The starting design is a 63-residue minibinder whose opening loop, two helices and connecting loop lie against the target, an Activator of Hsp90 ATPase homologue 1/2-like C-terminal domain-containing protein from Spirochaetia.

Target: MNENDVVVRKTIEMNREQVFQAWLDTASMAKWFCPIPGGRSEVQCDASVGGQFKIDMIAPDGDTVPHWGIYKTIDPHELLEFTWNSPNASDTVVRIEFKAVNDGTELTLIHSGLDTEKGRNGHRDGWTSILERLSESLVAVG

Starting design: LRSFSGKYGFFYFDPELIEKFLEDFVKFYYSSKFRDESWIERTRRQLSPEDRELLERLLKKYA

The predicted pose of the binder on its target:
């Protein structure tokens, strides 16, 4: 973990298996894998090491930001690592660690390779929003 | 084609990265088993005329 990494942490009241699987379940990702309120995503992935994925993040007005990458590590329920490319991120890497805790799963997301402070701040905000939506999608609203 | 600046600063096309993004995007498109022409069209629609011209040159180059 380096000084210029973006680190976002969220505890989700769900077991590691369910939290981890949401990151490989395209129907689930369509609902939460977009940082824009009211937005959605369209996801295609080959969930294997070396497999490709693509994600369109779609705002309510139809504006779309494409993302793609390759899975580097898939360690079930513990670790997911993939490259991350988009119009505002080039050859970056996302690492996600899943730790069992008393109240569910502590998810730690580490995004490396963002070269500017603006890019890091924008992605920190984006991942924070995405993780909030993930938590809402897995945990009954109540 | 504008970002949701200020409120969603991460949801945009970065002008400092646009040329590298377009080249890498086209390379991925032609190498991907998820090749989907709508993906190109969604991107084209959001580009300036200059960047659309670059996209078309790259599509020919890597076809």
């Amino acid at each position: 973990m380096n000084e210029n990494d973006v680190v976002v942490r969220k505890t989700i009241e769900m077991n590691r298996e369910q939290v981890f699987q949401a990151w490989l379940d395209t129907a689930s990702m369509a609902k939460w894998f977009c940082p824009i309120p009211g937005g959605r995503s369209e996801v295609q992935c080959d969930a294997s090491v070396g497999g490709q994925f693509k994600i369109d993040m779609i705002a309510p007005d139809g504006d779309t930001v494409p993302h793609w990458g390759i899975y580097k590590t898939i360690d079930p329920h513990e670790l997911l690592e993939f490259t991350w490319n988009s119009p505002n991120a080039s050859d970056t890497v996302v690492r996600i660690e899943f730790k069992a805790v008393n109240d569910g799963t502590e998810l730690t997301l580490i995004h490396s390779g963002l070269d500017t402070e603006k890019g890091r701040n924008g992605h920190r905000d984006g991942w924070t929003s995405i993780l909030e939506r993930l938590s809402e999608s897995l945990v009954a609203v109540g | 084609l504008r970002s949701f600046s200020g409120k969603y600063g991460f949801f945009y096309f970065d002008p400092e990265l646009i040329e590298k993004f377009l080249e890498d995007f086209v390379k991925f498109y032609y190498s991907s088993k998820f090749r989907d022409e709508s993906w190109i069209e969604r991107t084209r629609r959001q580009l300036s005329p200059e960047d659309r011209e670059l996209l078309e040159r790259l599509l020919k180059k890597y076809a």

In the binder's opening loop, F10 sits by target P35 and G126, and F11 by target I36, M57 and V65. Helix 1 lays aromatic rings across target P66 and W68, F34 covers the strands around target Q52, and R42 in helix 2 forms salt bridges with target E42 and D56.

All structures and effects here come from computer predictions, not measurements.

## Step 1: Q46M

What does Q46M, replacing an amide with a hydrophobic chain in helix 2, do?

Result: Predicted affinity increases. Q46 hydrogen-bonds to the backbone of target T64, whereas M46 rests against target D63. Nonpolar contact may be worth more here than that bond. The edit is carried forward.

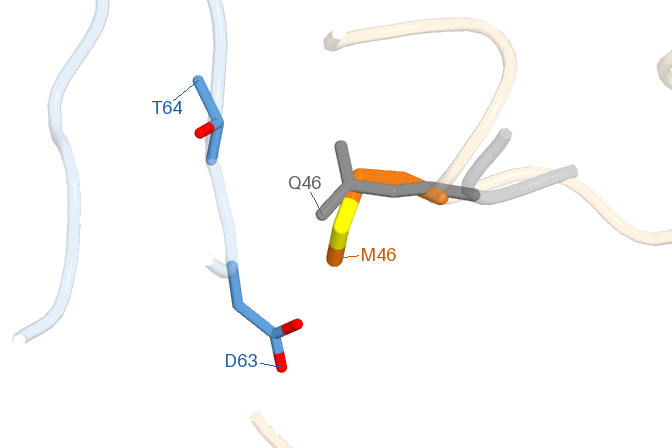
Q46M beside target D63 and T64, with the old side chain gray, the new one orange and target residues blue. The close-ups each come from a single predicted structure, whose polar contacts are dashed; a bond that most other predictions lack is treated as absent in the text.

## Step 2: D14E

How does D14E, lengthening an acid in the opening loop, fare?

Result: Predicted affinity decreases. D14 makes a backbone hydrogen bond with target P87 and touches N88; E14 only grazes target N88 and T116. Binder F10 also loses its bond to target N88, suggesting that the loop shifts.

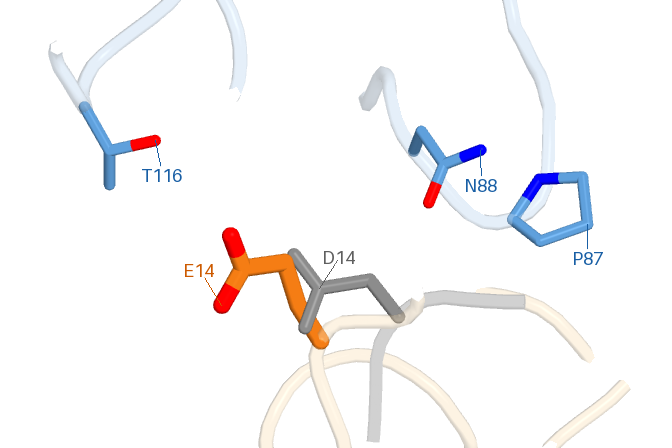
D14E with target P87, N88 and T116.

## Step 3: Y12M

What happens when Y12M removes a ring from the same loop?

Result: Predicted affinity holds about steady. M12 gives up tyrosine's packing against target N88 but keeps the backbone hydrogen bond, so the ring seems dispensable. Y12 stays.

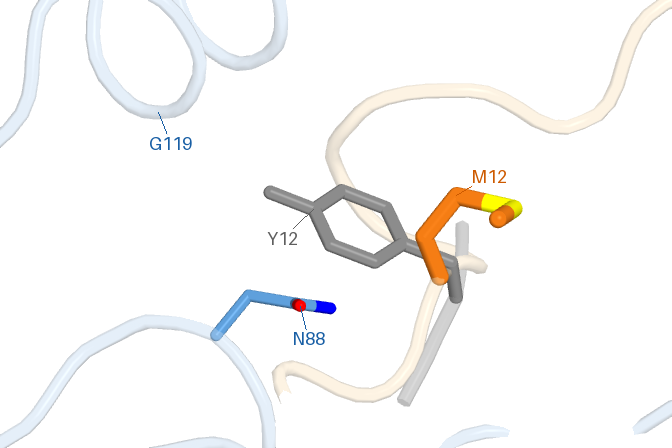
Y12M with target N88 and G119.

## Step 4: F11W+Y12G

What comes of F11W+Y12G, enlarging one loop side chain and removing the next?

Result: The pair decreases predicted affinity. F11's hydrophobic contacts around target I36, M57 and V65 vanish, as does Y12's bond to target N88, and neither replacement settles against the target. Tryptophan's bulk or glycine's flexibility could be responsible.

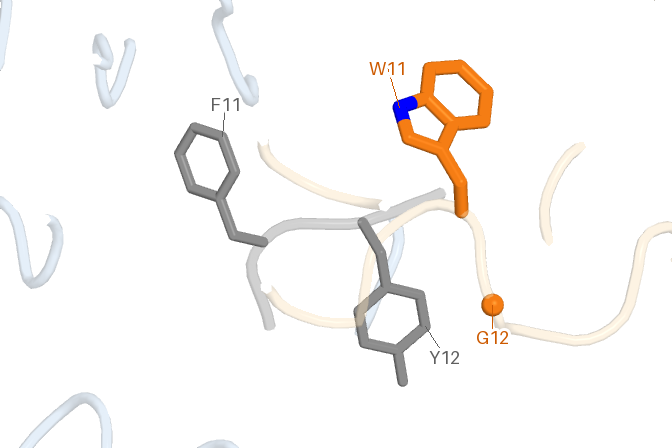
F11W+Y12G, with the old binder overlaid on the new pose and no target residue near enough to draw.

## Step 5: F10E

How does F10E, putting a charge in the opening loop, compare?

Result: Predicted affinity decreases. In the best design so far, F10 occupies a pocket lined by target M57, H123, W127 and I130. E10 merely brushes target P35 and G122, plausibly because burying an acid is costly.

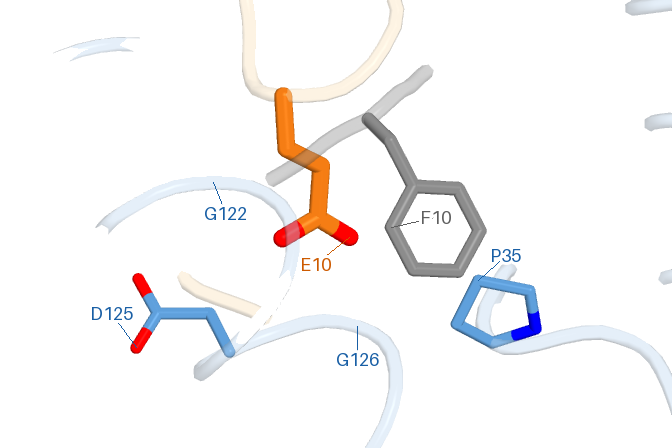
F10E near target P35, G122, D125 and G126, with the old binder overlaid on the new pose.

## Step 6: F21L+F34Q

What follows from F21L+F34Q, replacing rings in helix 1 and the connecting loop?

Result: Predicted affinity decreases sharply. L21 still meets target S86 and P87 but loses P66 and W68. Polar Q34 only skims the strands around target Q52 that F34 covers. Either loss of hydrophobic contact could matter.

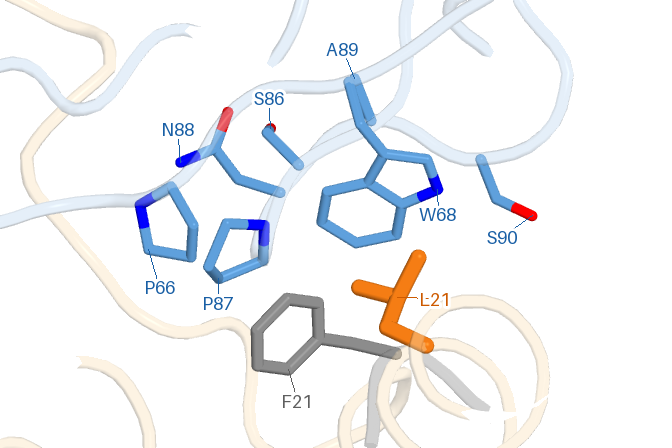
F21L with target P66, W68 and S86 through S90.

## Step 7: F10T+F11E

What if F10T+F11E makes two neighboring loop residues polar?

Result: Predicted affinity is essentially unchanged. T10 leaves the pocket, and E11 trades its predecessor's hydrophobic contacts for a backbone bond to target N88. Binder F4 gains target D63 and V65, and binder S31 bonds to target Q52, which may compensate. The pair is not kept.

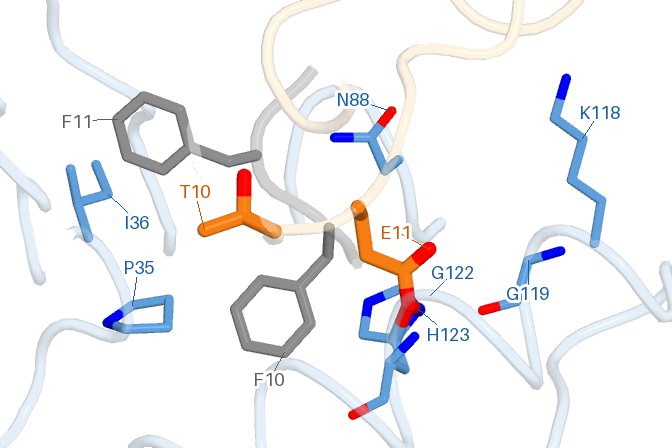
F10T+F11E near target P35, I36, N88 and H123, with the old binder overlaid on the new pose.

## Step 8: F10M+F34L

What is the effect of F10M+F34L, exchanging two loop rings for nonaromatic hydrophobic chains?

Result: Predicted affinity increases. M10 holds the pocket and the backbone bond to target N88, losing target P35 and W127 but reaching W84, perhaps through its flexibility. L34 covers a smaller patch than F34, at target Q44, C45 and Q52. This step cannot divide the credit, and both edits join the best design so far.

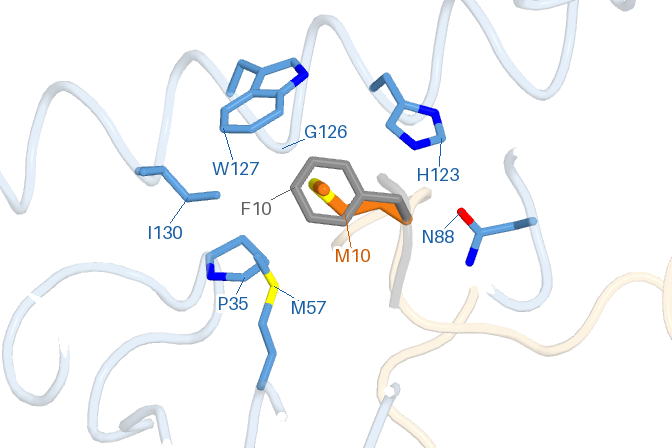
F10M among target M57, N88, H123, W127 and I130.

## Step 9: M10F+S48D

How does M10F+S48D, restoring a ring and adding an acid after helix 2, fare?

Result: There is a large decrease in predicted affinity. Unlike M10, F10 lies outside the pocket, by target P35, D125 and S129, without the bond to N88. Binder position 48 makes no lasting target contact either way.

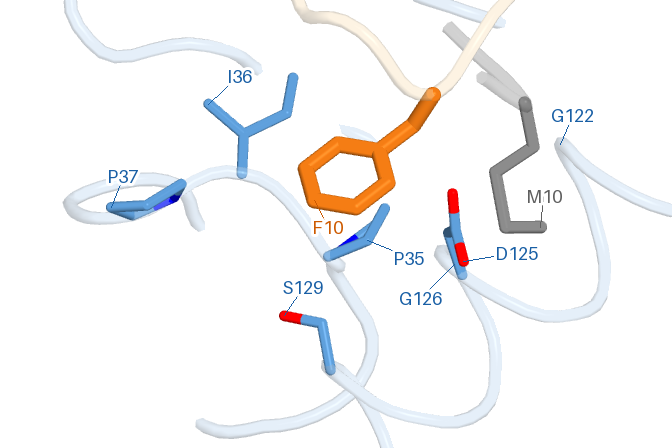
M10F near target P35, I36, D125 and S129.

## Step 10: R2M

What does R2M, removing a charge near the binder's N-terminus, do?

Result: Predicted affinity decreases. Neither side chain stays in touch with the target. Binder F25 loses target K54, but the contacts offer no clear explanation.

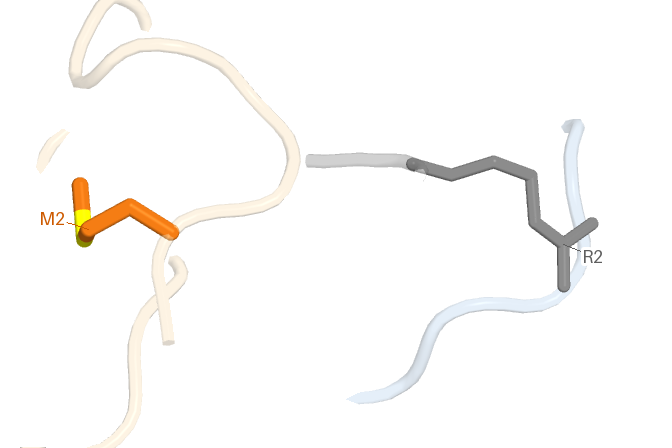
R2M, with the old binder overlaid on the new pose and no target residue within drawing range.

## Step 11: M10F

What happens with M10F alone?

Result: Predicted affinity decreases steeply. The ring again lies by target D125 and S129, outside methionine's pocket, and binder F11 loses target A59 and D63. This isolates a preference for methionine when L34 is present, and shows that step 9's drop does not require S48D.

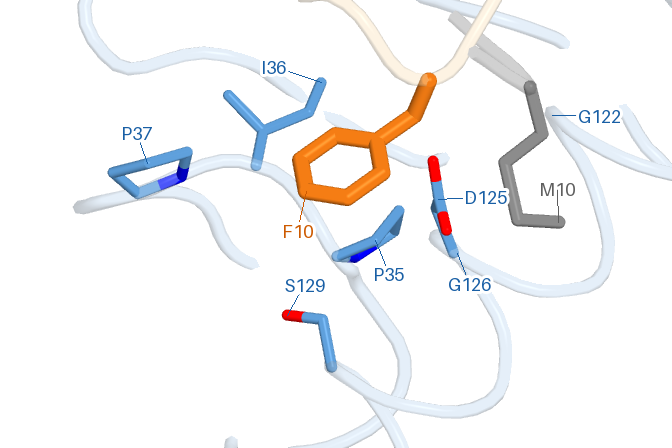
M10F beside target P35, I36, D125 and S129.

## Step 12: F4I

How does F4I, swapping a ring for a branched chain early in the loop, compare?

Result: The edit decreases predicted affinity. F4 now has no consistent target contact, and I4 only grazes target D61 and D63. Distant contacts shift, with binder R42 losing target E42, so the effect may be indirect.

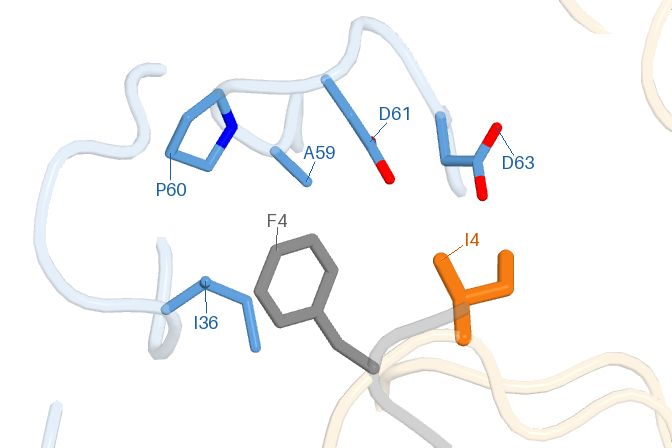
F4I near target I36, A59, P60, D61 and D63.

## Step 13: M10F+D24S

What comes of M10F+D24S, pairing the ring with one less acid in helix 1?

Result: Predicted affinity decreases, though less than with M10F alone. F10 enters the pocket and keeps the bond to target N88, but misses W84. S24 removes a likely repulsion from target D91, while binder K20 loses its salt bridge there. D24S appears to soften the loss, but is untested alongside M10.

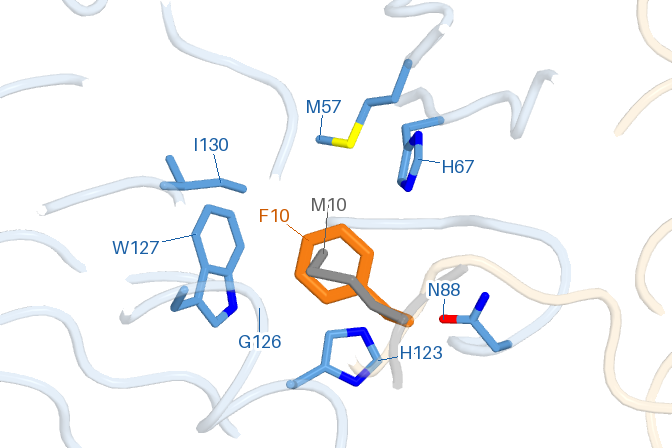
M10F among target M57, H67, N88, H123, W127 and I130.

## Step 14: T43A

What if T43A trims a side chain in helix 2?

Result: A large decrease in predicted affinity follows. T43 only brushes target P66, and A43 loses that touch, which seems too little to explain the drop. Binder M10 also loses target N88 and H123, hinting at a wider shift.

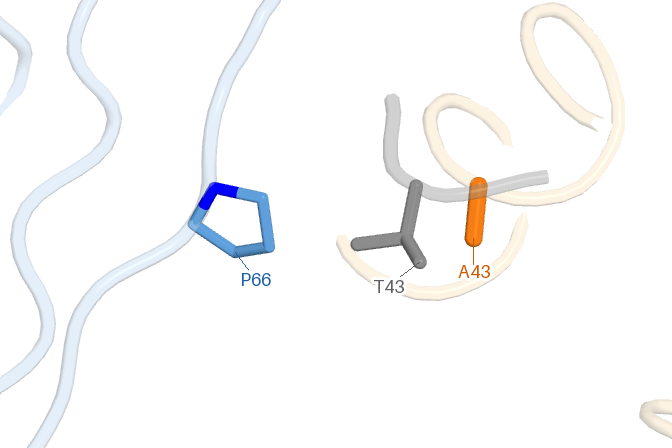
T43A beside target P66.

## Step 15: Y12R+S32D

How does Y12R+S32D, adding a charge to each loop, fare?

Result: Predicted affinity decreases. R12 keeps the backbone bond to target N88 but brings positive charge near target K118, which tyrosine lies against. D32 exchanges a hydrogen bond with target Q52 for a salt bridge with K54. Repulsion may outweigh that bridge, though neither edit is tested alone.

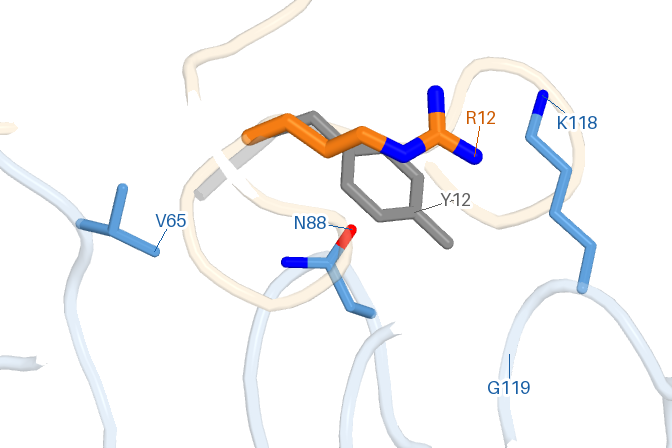
Y12R with target V65, N88, K118 and G119.

## Step 16: L34S

What does L34S, placing a small polar residue in the connecting loop, do?

Result: Predicted affinity decreases greatly. Leucine's contacts with target Q44, C45 and Q52 disappear, and serine hardly reaches target K54. Together with step 6, this suggests that the patch favors a sizeable hydrophobic side chain.

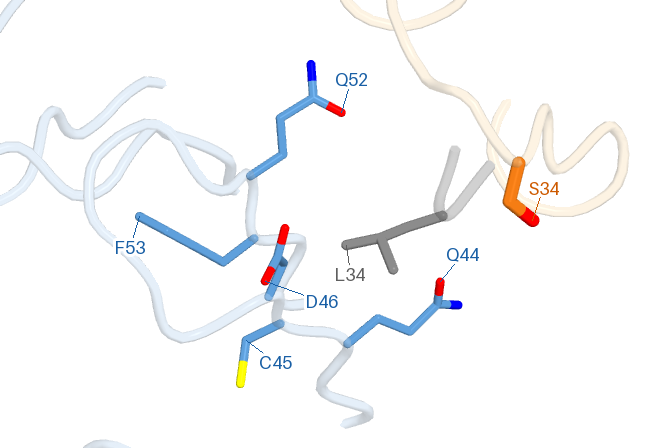
L34S near target Q44, C45, D46, Q52 and F53.

## Step 17: F11I+L17A

What follows from F11I+L17A, shrinking residues in the opening loop and helix 1?

Result: Predicted affinity decreases markedly. I11 retains much of the ring's patch but misses target A59 and D63. A17 loses leucine's contacts with target N88 and S90. Both reduce packing, and their shares are unknown.

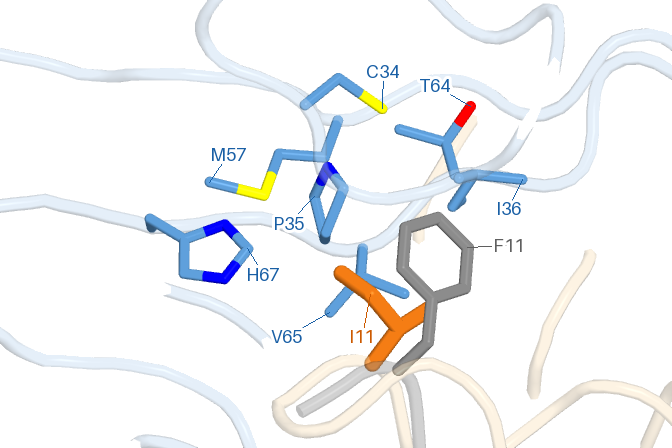
F11I with target P35, I36, M57 and V65.

## Step 18: F21P+R42K

What is the effect of F21P+R42K, one edit in each helix?

Result: The decrease in predicted affinity is large. P21 loses target P66 and S86, and proline probably distorts the helix. K42 keeps the salt bridge to target D56 and adds one to E42, though it loses I58. Proline is the likelier cause, but is not isolated.

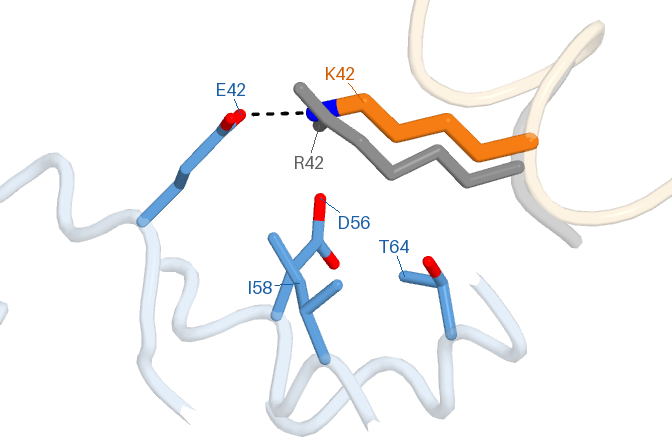
R42K with target E42, D56, I58 and T64.

## Step 19: K33L+M46N

How does K33L+M46N, removing a loop charge and putting an amide in helix 2, compare?

Result: Predicted affinity decreases sharply. Binder position 33 only grazes target Q52 either way. N46 bonds to the backbone of target T64, as glutamine does, and loses methionine's contact with D63. This fits step 1, although K33L may contribute.

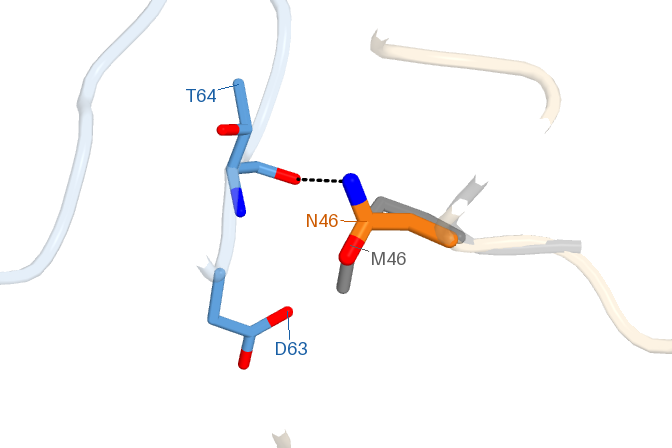
M46N with target D63 and T64.

## What the target favors

The best design overall comes from step 8 and carries F10M+F34L+Q46M. Its predicted affinity is far above the start's, and its interface is modelled with confidence.

Final design: LRSFSGKYGMFYFDPELIEKFLEDFVKFYYSSKLRDESWIERTRRMLSPEDRELLERLLKKYA

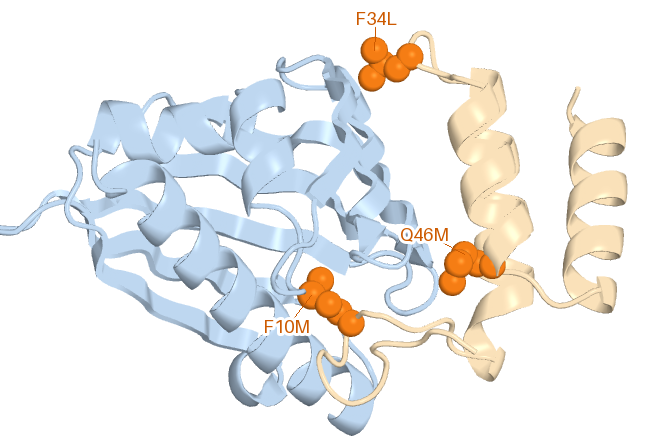
The final complex, with the target pale blue, the binder pale orange and side chains changed from the start as orange spheres.

The predictions favor methionine at binder position 10, in the pocket of target M57, W84, H123 and I130; leucine at 34, over target Q44, C45 and Q52; and methionine at 46, against target D63 and T64. They also favor keeping binder D14 and T43, and the opening loop's backbone bonds to target P87 and N88.

Binder F11, L17 and F21 supply hydrophobic contact, and R42 pairs with target D56, but these are tested only in combinations, and one polar pair at positions 10 and 11 is tolerated. The predictions disfavor glutamate at 10, phenylalanine there alongside L34, polar residues at 34 and amides at 46. More tentatively, they argue against proline in helix 1 and positive charge beside target K118.